# Fitting a Nanobody to an SH3b Domain-Containing Protein from Formosa

A surface that mixes charged and nonpolar groups poses a chemical problem: a binder must cover the nonpolar patches without stranding polar groups away from water. This site, on an SH3b domain-containing protein from Formosa, combined aromatic and aliphatic side chains with many acidic ones across strands and loops.

Target sequence: MNKLVLLFLLMSCLIYGQDIDYNNTYSDFDNGKTYYVFGDNVAFRSEADKNSKALDALKIGSEIEIIEKSEQTLIYNGVESHYYKARYNGQIGYILGGLISLGKKEMGPSKYFYTYGKKDDTYYIIIRHVNEQLDIHEAITDLRTNDFAVEVYDNKGIEGIQNIIFVNYLAEACAVEGGGVYFFQVNSEMKKVFTISQVSDAGVYWFFEELIFPVDENGVKDKIVYKKESGSYQDEATHWVETNTVSRELEWKDGTIVPKLETEF

Starting nanobody: QVQLQESGGGLVQSGGSLRLSCAASRNTPPFVIMGWYRQAPGNQRELVASIFLSGRTYYVDSVKGRFTISRDIAENTVYLQMNSLNPEDTAVYYCKGTLINQFDIDRYWGKGTQVTVSS

Predicted starting complex, target first:
């Protein structure tokens, strides 16, 4: 009766052994904590002012220690971003908050940094992949709420890709339609491959799309299994449940999914 | 076809209240999610509040404590009680309803109702 709800909760809570980074659009960077620069060739300034002297130019992934948030702001990527007083290689200076990464993921030789922006009233995430040669490639997708997670996996048995990135909307913690966006890293680029929907209203309805990779439980060698399941509770007294499941086997072939799913990509 | 019709918008002074309603056309199954969105000129449409069939709710921070979403499942209608309105709440408010069938999620939008809050 509750296995699908439990499985959904377990998947969101138990992506164990993979780097999961829980993020939001409303928290400040913590004083005394180390962060990484998201921008490239970022001016490390003498004052909290875009016109002040640049003491250094920081590369993406440079380590900084946050000292404190300043009152001075600048609109950056549609967000009112504060300057932060920070320490870099023993030097004190200022960096715009929107140029500081929310987190860092590493998988093999790949590093990933991310921040958010706002266009109109919609937040979006910006993810940058940095390879061993320090080449930067970027992926962007919309967010559904002010909370989200970045999940990075190896290729999970799919030939022709390096890593898998999933932007999780974290909507199961809210009464908002959940799911997320899958990107496949192909060499240095991140290709948007699937947008999946996941809705869970315990005791009433659920609808979820999921991908099962070769190395996953119930995985099929050389295939991505697309699964779509829905259900509803039909009788409150007995908790009788009506379910429907559709499965399709897909391949990653020549840089695309074959066969093409009927619903959008 | 499924249609959603908003009502209850209008002009109100700052500090005032309005109650929006959104009714689904006849023979529409109960939506599993209903929500209110708003769009001010030059902005994208943003979520304001949503409610699951179970009654669980979500509010964006800018409206928490001021707005209350509710629904009447039998009438397949959703409401938004808006209290302590301020000029920043001025927007076209849209109703959204989500149906889940055996194979798909279907999403329906109302045509919108204008809310204007004068200072």
């Amino acid at each position: 009766m509750n296995k699908l709800v439990l499985l959904f909760l377990l998947m969101s809570c138990l992506i164990y052994g993979q780097d999961i980074d829980y993020n939001n659009t409303y928290s400040d960077f913590d004083n005394g904590k180390t962060y990484y620069v998201f921008g490239d060739n970022v001016a490390f300034r003498s004052e909290a002012d875009k016109n002040s002297k640049a003491l250094d130019a920081l590369k993406i992934g440079s380590e900084i220690e946050i000292i404190e948030k300043s009152e001075q702001t600048l609109i950056y990527n549609g967000v009112e971003s504060h300057y932060y007083k920070a320490r870099y290689n023993g030097q004190i200076g200022y960096i715009l908050g929107g140029l500081i990464s929310l987190g860092k993921k590493e998988m093999g030789p790949s590093k990933y940094f991310y921040t958010y922006g706002k266009k109109d009233d919609t937040y979006y995430i910006i993810i940058r992949h940095v390879n061993e040669q320090l080449d930067i490639h970027e992926a962007i997708t919309d967010l559904r709420t002010n909370d989200f997670a970045v999940e990075v996996y190896d290729n999970k048995g799919i030939e022709g890709i390096q890593n898998i990135i999933f932007v999780n909307y974290l909507a199961e913690a809210c009464a908002v339609e959940g799911g997320g966006v899958y990107f496949f890293q192909v060499n240095s680029e991140m290709k948007k491959v699937f947008t999946i929907s996941q809705v869970s209203d315990a005791g009433v309805y659920w609808f979820f799309e999921e991908l099962i990779f070769p190395v996953d439980e119930n995985g099929v060698k050389d295939k991505i299994v697309y699964k779509k399941e829905s259900g509803s509770y039909q009788d409150e007294a007995t908790h009788w449940v009506e379910t429907n499941t559709v499965s399709r086997e897909l391949e990653w072939k020549d840089g695309t999914i074959v066969p093409k799913l009927e619903t959008e990509f | 076809q499924v249609q959603l019709q908003e009502s209850g918008g209008g002009l109100v002074q700052s500090g005032g209240s309005l109650r929006l309603s959104c009714a689904a056309s006849r023979n529409t199954p109960p939506f599993v999610i209903m929500g209110w969105y708003r769009q001010a000129p030059g902005n994208q449409r943003e979520l304001v509040a949503s409610i699951f069939l179970s009654g669980r709710t979500y509010y964006v921070d800018s409206v928490k404590g001021r707005f209350t979403i509710s629904r009447d499942i039998a009438e397949n209608t959703v409401y938004l009680q808006m209290n302590s309105l301020n000029p920043e709440d001025t927007a076209v408010y849209y109703c959204k309803g989500t149906l889940i069938n055996q194979f798909d999620i279907d999403r329906y939008w109302g045509k919108g109702t204008q809310v204007t809050v004068s200072s």

All structures and binding outcomes were computational estimates, and none was measured. Numbering ran sequentially along each chain, without an antibody scheme. Each step applied swaps to the template, the best binder so far.

Step 1. Consider p.Arg56Ile, in CDR2. Predicted affinity rose relative to the starting template. Arginine had hydrogen-bonded to the backbone of target Ala173, whereas isoleucine only grazed target Ala175 and Asp201. Binder Asn43 gained a hydrogen bond to target Asp120, but the local contacts did not explain the improvement. The swap was kept.

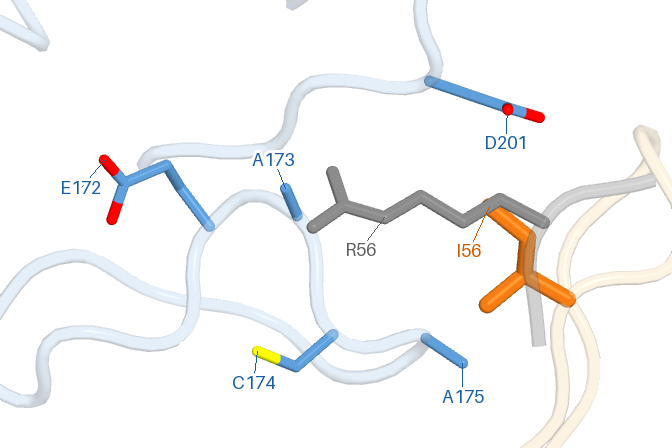
The p.Arg56Ile swap (old side chain gray, new orange) is shown with target Ala173, Ala175 and Asp201 (blue). Only one of the repeated predictions is pictured each time, with dashes for its possible hydrogen bonds; the text goes by what most predictions agree on, which may be fewer bonds.

Step 2. With p.Ser54His + p.Asp104Glu, engagement was expected to be impaired. In CDR2, Ser54 had hydrogen-bonded to target Asp201 through both backbone and side chain; in CDR3, Asp104 had formed a salt bridge with target Lys228. The variant could not be placed reliably. Either longer side chain might have upset a polar pairing, and both were discarded.

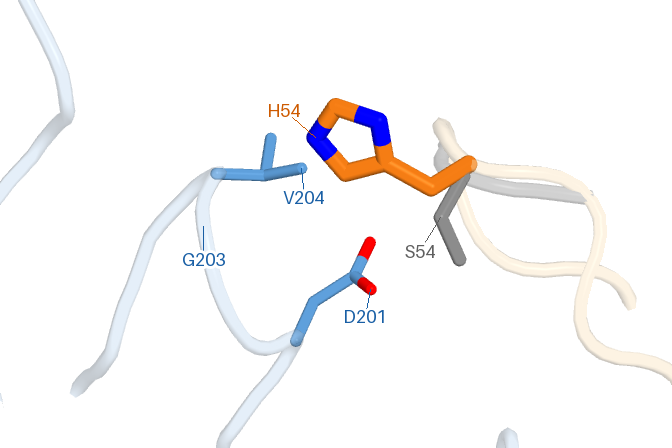
The p.Ser54His swap is overlaid on the earlier pose near target Asp201 and Val204.

Step 3. Against the template, p.Ile33Val + p.Ile105Met was predicted to give a poorer binder. Ile33 in CDR1 had rested on target Val199, and Ile105 in CDR3 on target Phe207. Shortening one or making the other more flexible could have loosened this nonpolar packing, but no dependable complex emerged. The template stood.

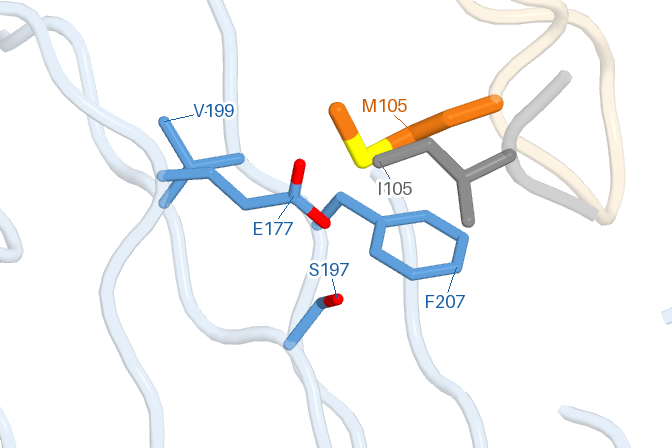
The p.Ile105Met swap is shown with target Val199 and Phe207.

Step 4. Consider p.Ile105Leu. Computed affinity rose sharply. Leucine lay against target Phe207 as isoleucine had, and binder Lys96 gained a salt bridge to target Glu177. Since the two side chains are isomers, moving the branch away from the backbone probably gave a better fit. This variant became the template.

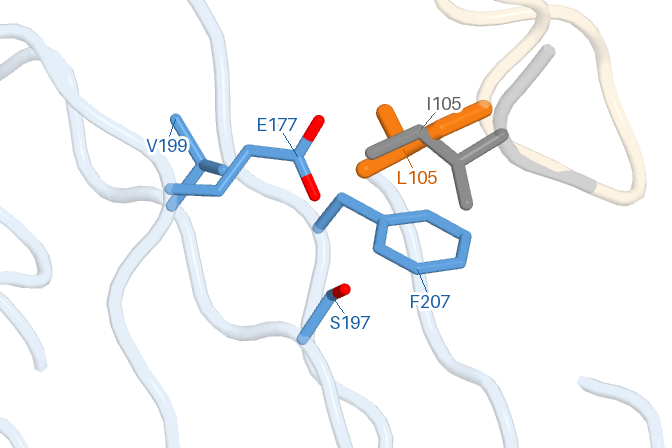
The p.Ile105Leu swap is shown with target Glu177, Val199 and Phe207.

Step 5. If the binder took on p.Val32Asn + p.Ser54Tyr, its modelled engagement was severely impaired, and the pair was dropped. Val32 in CDR1 had packed against target Tyr205, while Ser54 had bonded to target Asp201. No trustworthy arrangement was found. A polar amide against the tyrosine, or a bulky ring beside the aspartate, could each have been responsible.

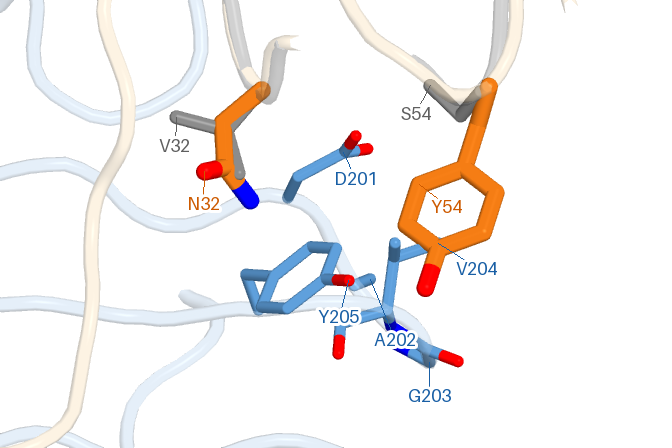
The p.Val32Asn + p.Ser54Tyr pair is overlaid on the earlier pose near target Asp201 and Tyr205.

Step 6. The CDR2 swap p.Tyr58Asp was predicted to make a much poorer binder and was rejected. The ring had covered target Thr145 and Val176; aspartate packed against target Ala175 instead. Binder Asp61 lost its hydrogen bond to target Tyr123, and the Lys96 bridge disappeared. A short, charged group was probably a poor substitute for a broad packing face.

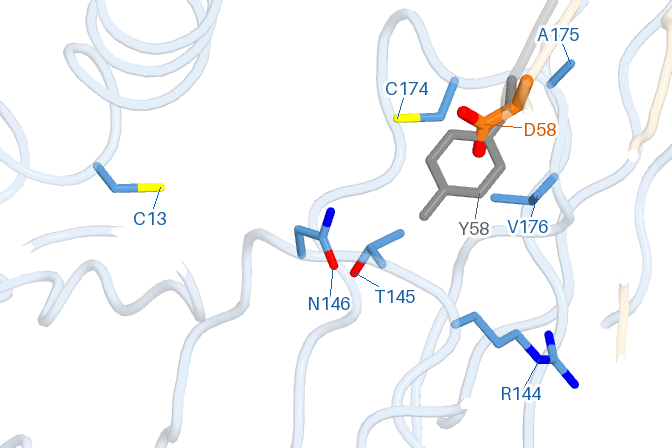
The p.Tyr58Asp swap is shown with target Thr145, Ala175 and Val176.

Step 7. For p.Ile56Phe, predicted affinity fell. Both side chains merely brushed target Ala173 and Ala175, but phenylalanine lost the faint contact with target Asp201, and binder Lys96 lost its bridge. The extra bulk apparently bought no useful packing, so isoleucine stayed.

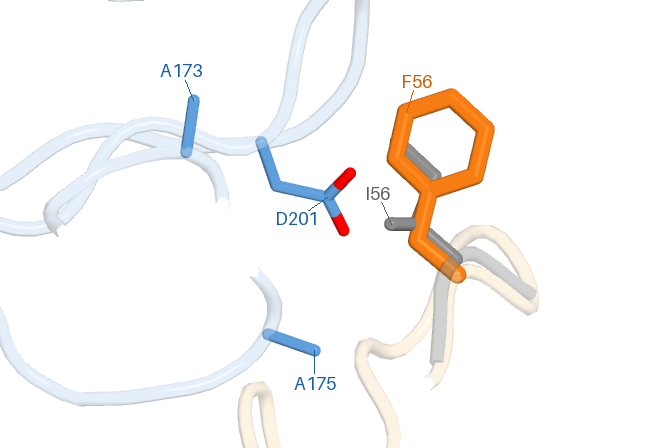
The p.Ile56Phe swap is shown with target Ala173, Ala175 and Asp201.

Step 8. With p.Ser50Trp + p.Ile51Ala in CDR2, engagement was expected to be greatly impaired. Ser50 had hydrogen-bonded to the backbone of target Ala175, which Ile51 only skimmed. The binder's placement became uncertain. Tryptophan may have crowded the loop, or alanine may have weakened the nanobody's own packing; neither was kept.

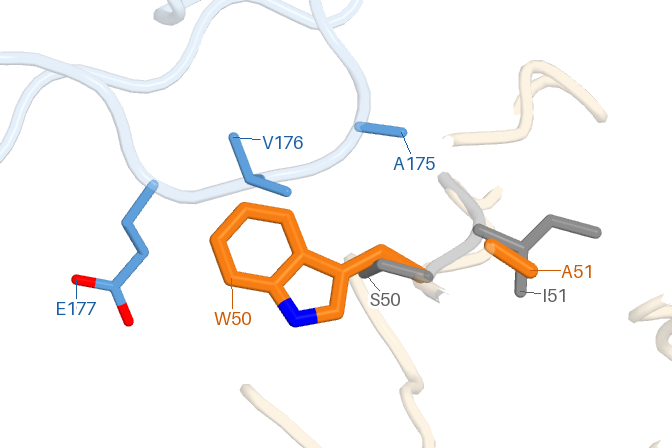
The p.Ser50Trp + p.Ile51Ala pair is overlaid on the earlier pose near target Ala175 and Val176.

Step 9. Against the template, p.Phe52Gln in CDR2 was predicted to leave a poorer binder and was set aside. The ring had spanned target Ala173, Ala175, Val199, Ser200 and Asp201. Glutamine packed only against Ala175 and Asp201, though it hydrogen-bonded to both. The new bonds seemingly did not repay the lost coverage, perhaps because an amide must shed water to form them.

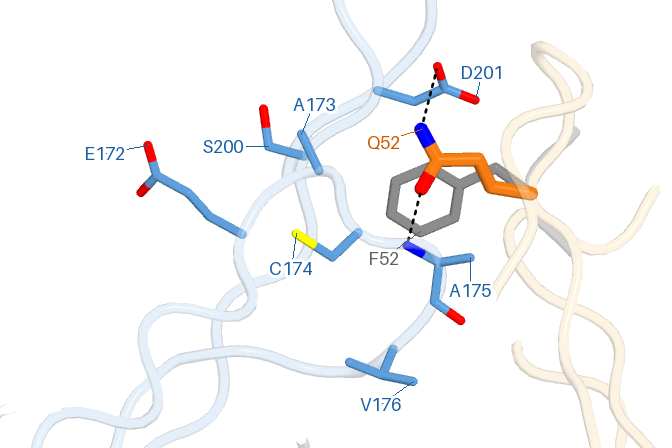
The p.Phe52Gln swap is shown with target Ala173, Ala175 and Asp201.

Step 10. Consider p.Phe52Gly. Computed affinity was lowered. The ring's broad packing shrank to a glancing contact with target Ala175. Binder Ile33 picked up packing against target Ala175, Val176 and Glu177, which may have partly compensated. Phenylalanine was retained.

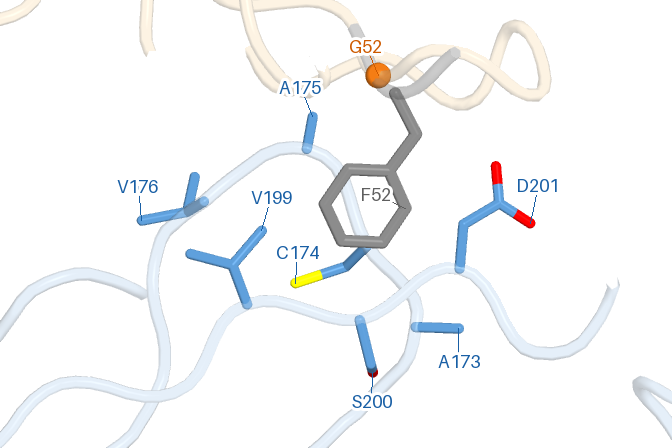
The p.Phe52Gly swap is shown with target Ala175, Val199 and Asp201.

Step 11. If the binder took on p.Tyr58Ser, its predicted engagement was badly impaired. Serine gave up the packing on target Thr145 and Val176, only grazing the target loop from Cys174 to Val176. Binder Asp61 and Lys96 again lost their partners. Because serine is neutral, the missing ring offered a better shared explanation than charge for this result and step 6. The template was unchanged.

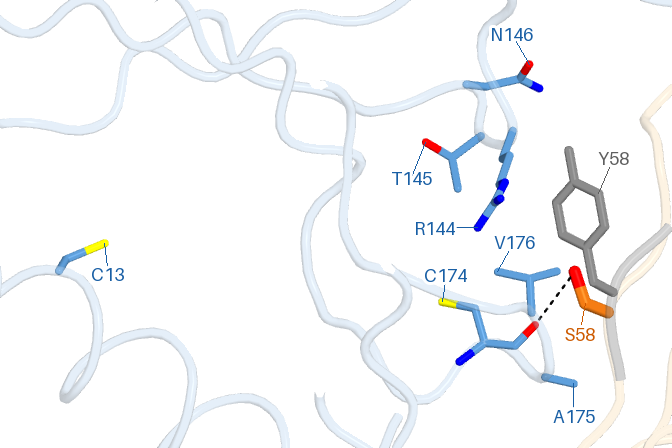
The p.Tyr58Ser swap is shown with target Thr145 and Val176.

Step 12. The pair p.Ser50Glu + p.Thr98Phe was predicted to give a far poorer binder and was discarded. Ser50 had bonded to the target Ala175 backbone, and Thr98 in CDR3 had lightly touched target Glu177. No credible complex resulted. Glutamate brought negative charge toward an acidic region and phenylalanine added bulk, but their effects could not be separated.

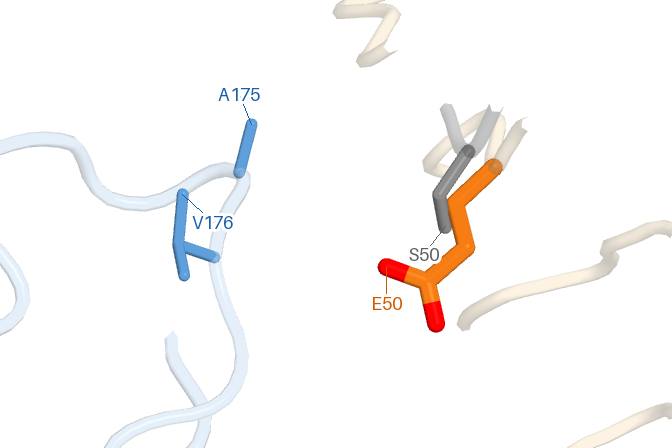
The p.Ser50Glu swap is shown with target Ala175 and Val176.

Step 13. For p.Leu105Tyr, modelled affinity dropped steeply. Tyrosine still packed against target Phe207 and also reached target Glu177, while binder Asp61 lost its bond to target Tyr123. The large, rigid ring may have shifted the binder's seating. Leucine remained.

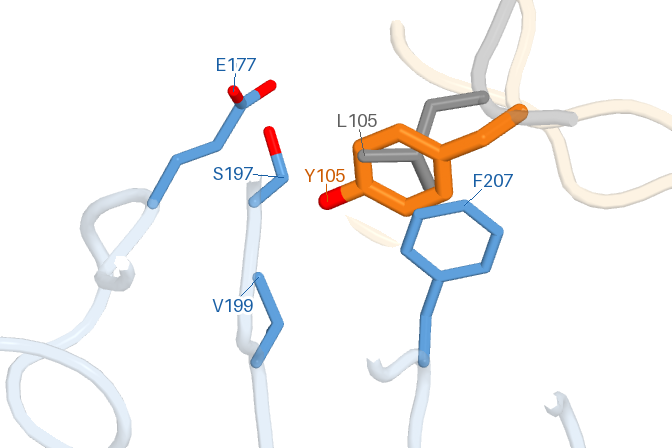
The p.Leu105Tyr swap is shown with target Glu177 and Phe207.

Step 14. With p.Asp104Gly, engagement was expected to be impaired. In this template the aspartate sat near the like charge of target Glu209; glycine removed that repulsion and just brushed target Phe207. However, binder Phe103 lost its packing on target Val246, and the Lys96 bridge was lost. Glycine may have made CDR3 too flexible, and the aspartate stayed.

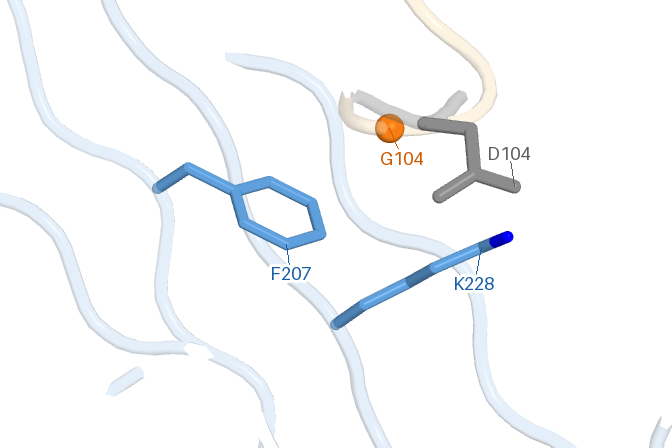
The p.Asp104Gly swap is shown with target Phe207 and Lys228.

Step 15. Against the template, p.Thr98Ile + p.Phe103Asn in CDR3 was predicted to give a better binder, and both swaps were carried forward. Isoleucine, like threonine, only skimmed target Glu177. Asparagine kept phenylalanine's backbone hydrogen bond to target Lys228 and its packing on target Val246. Binder Ile33 gained packing on target Val176, and binder Leu105 on target Glu177, suggesting a subtle resettling. Neither swap could be credited alone. The Lys96 bridge vanished here too, so it appeared dispensable.

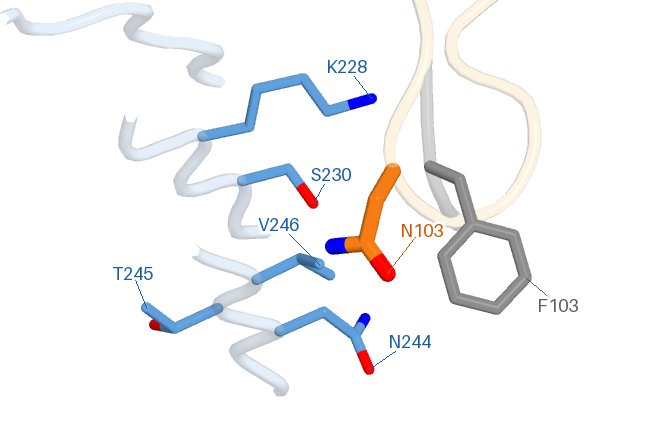
The p.Phe103Asn swap is shown with target Lys228 and Val246.

Step 16. Consider p.Tyr58Phe. Predicted affinity was essentially neither raised nor lowered. Phenylalanine covered target Thr145 and Val176 just as tyrosine had, implying that the ring mattered and the hydroxyl added little. The template kept its tyrosine.

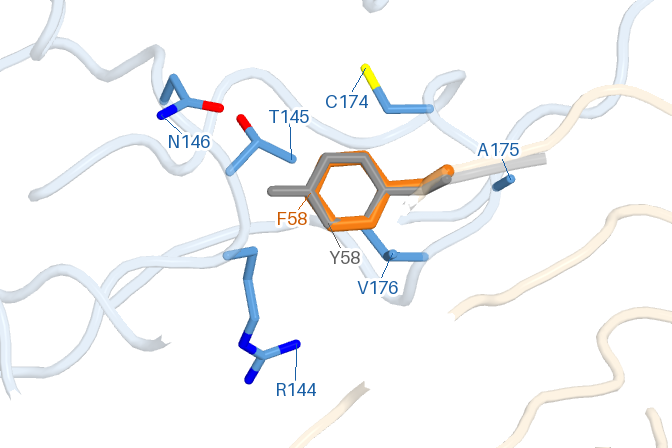
The p.Tyr58Phe swap is shown with target Thr145 and Val176.

The best design was that of step 15, carrying p.Arg56Ile + p.Thr98Ile + p.Phe103Asn + p.Ile105Leu. It was predicted to bind far better than the starting nanobody, and its interface was modelled with confidence.

Final nanobody: QVQLQESGGGLVQSGGSLRLSCAASRNTPPFVIMGWYRQAPGNQRELVASIFLSGITYYVDSVKGRFTISRDIAENTVYLQMNSLNPEDTAVYYCKGILINQNDLDRYWGKGTQVTVSS

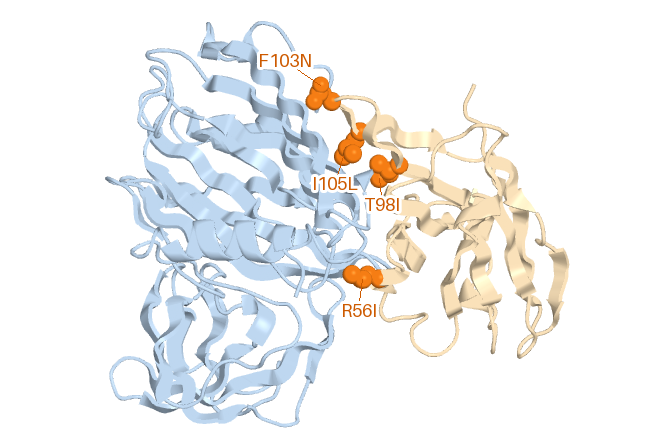
The final complex is shown with the target pale blue, the binder pale orange and the changed side chains as orange spheres.

The predictions favored nonpolar side chains of the right shape: phenylalanine at binder position 52 over target Ala175 and Val199, tyrosine or phenylalanine at 58 over target Thr145 and Val176, and leucine at 105 against target Phe207. Isoleucine was preferred to arginine or phenylalanine at 56. Binder Val32, Leu53 and Ile100 covered target Tyr205, although their contributions were never isolated.

Polar contacts completed the final model: binder Ser50 with the target Ala175 backbone, binder Ser54 with target Asp201, binder Asp104 with target Lys228, and binder Arg107 with target Glu177. The predictions argued against removing the rings at binder positions 52 and 58, or placing glycine at 104 or tyrosine at 105. They also suggested keeping the serines at 50 and 54 small, though that evidence came only from paired swaps.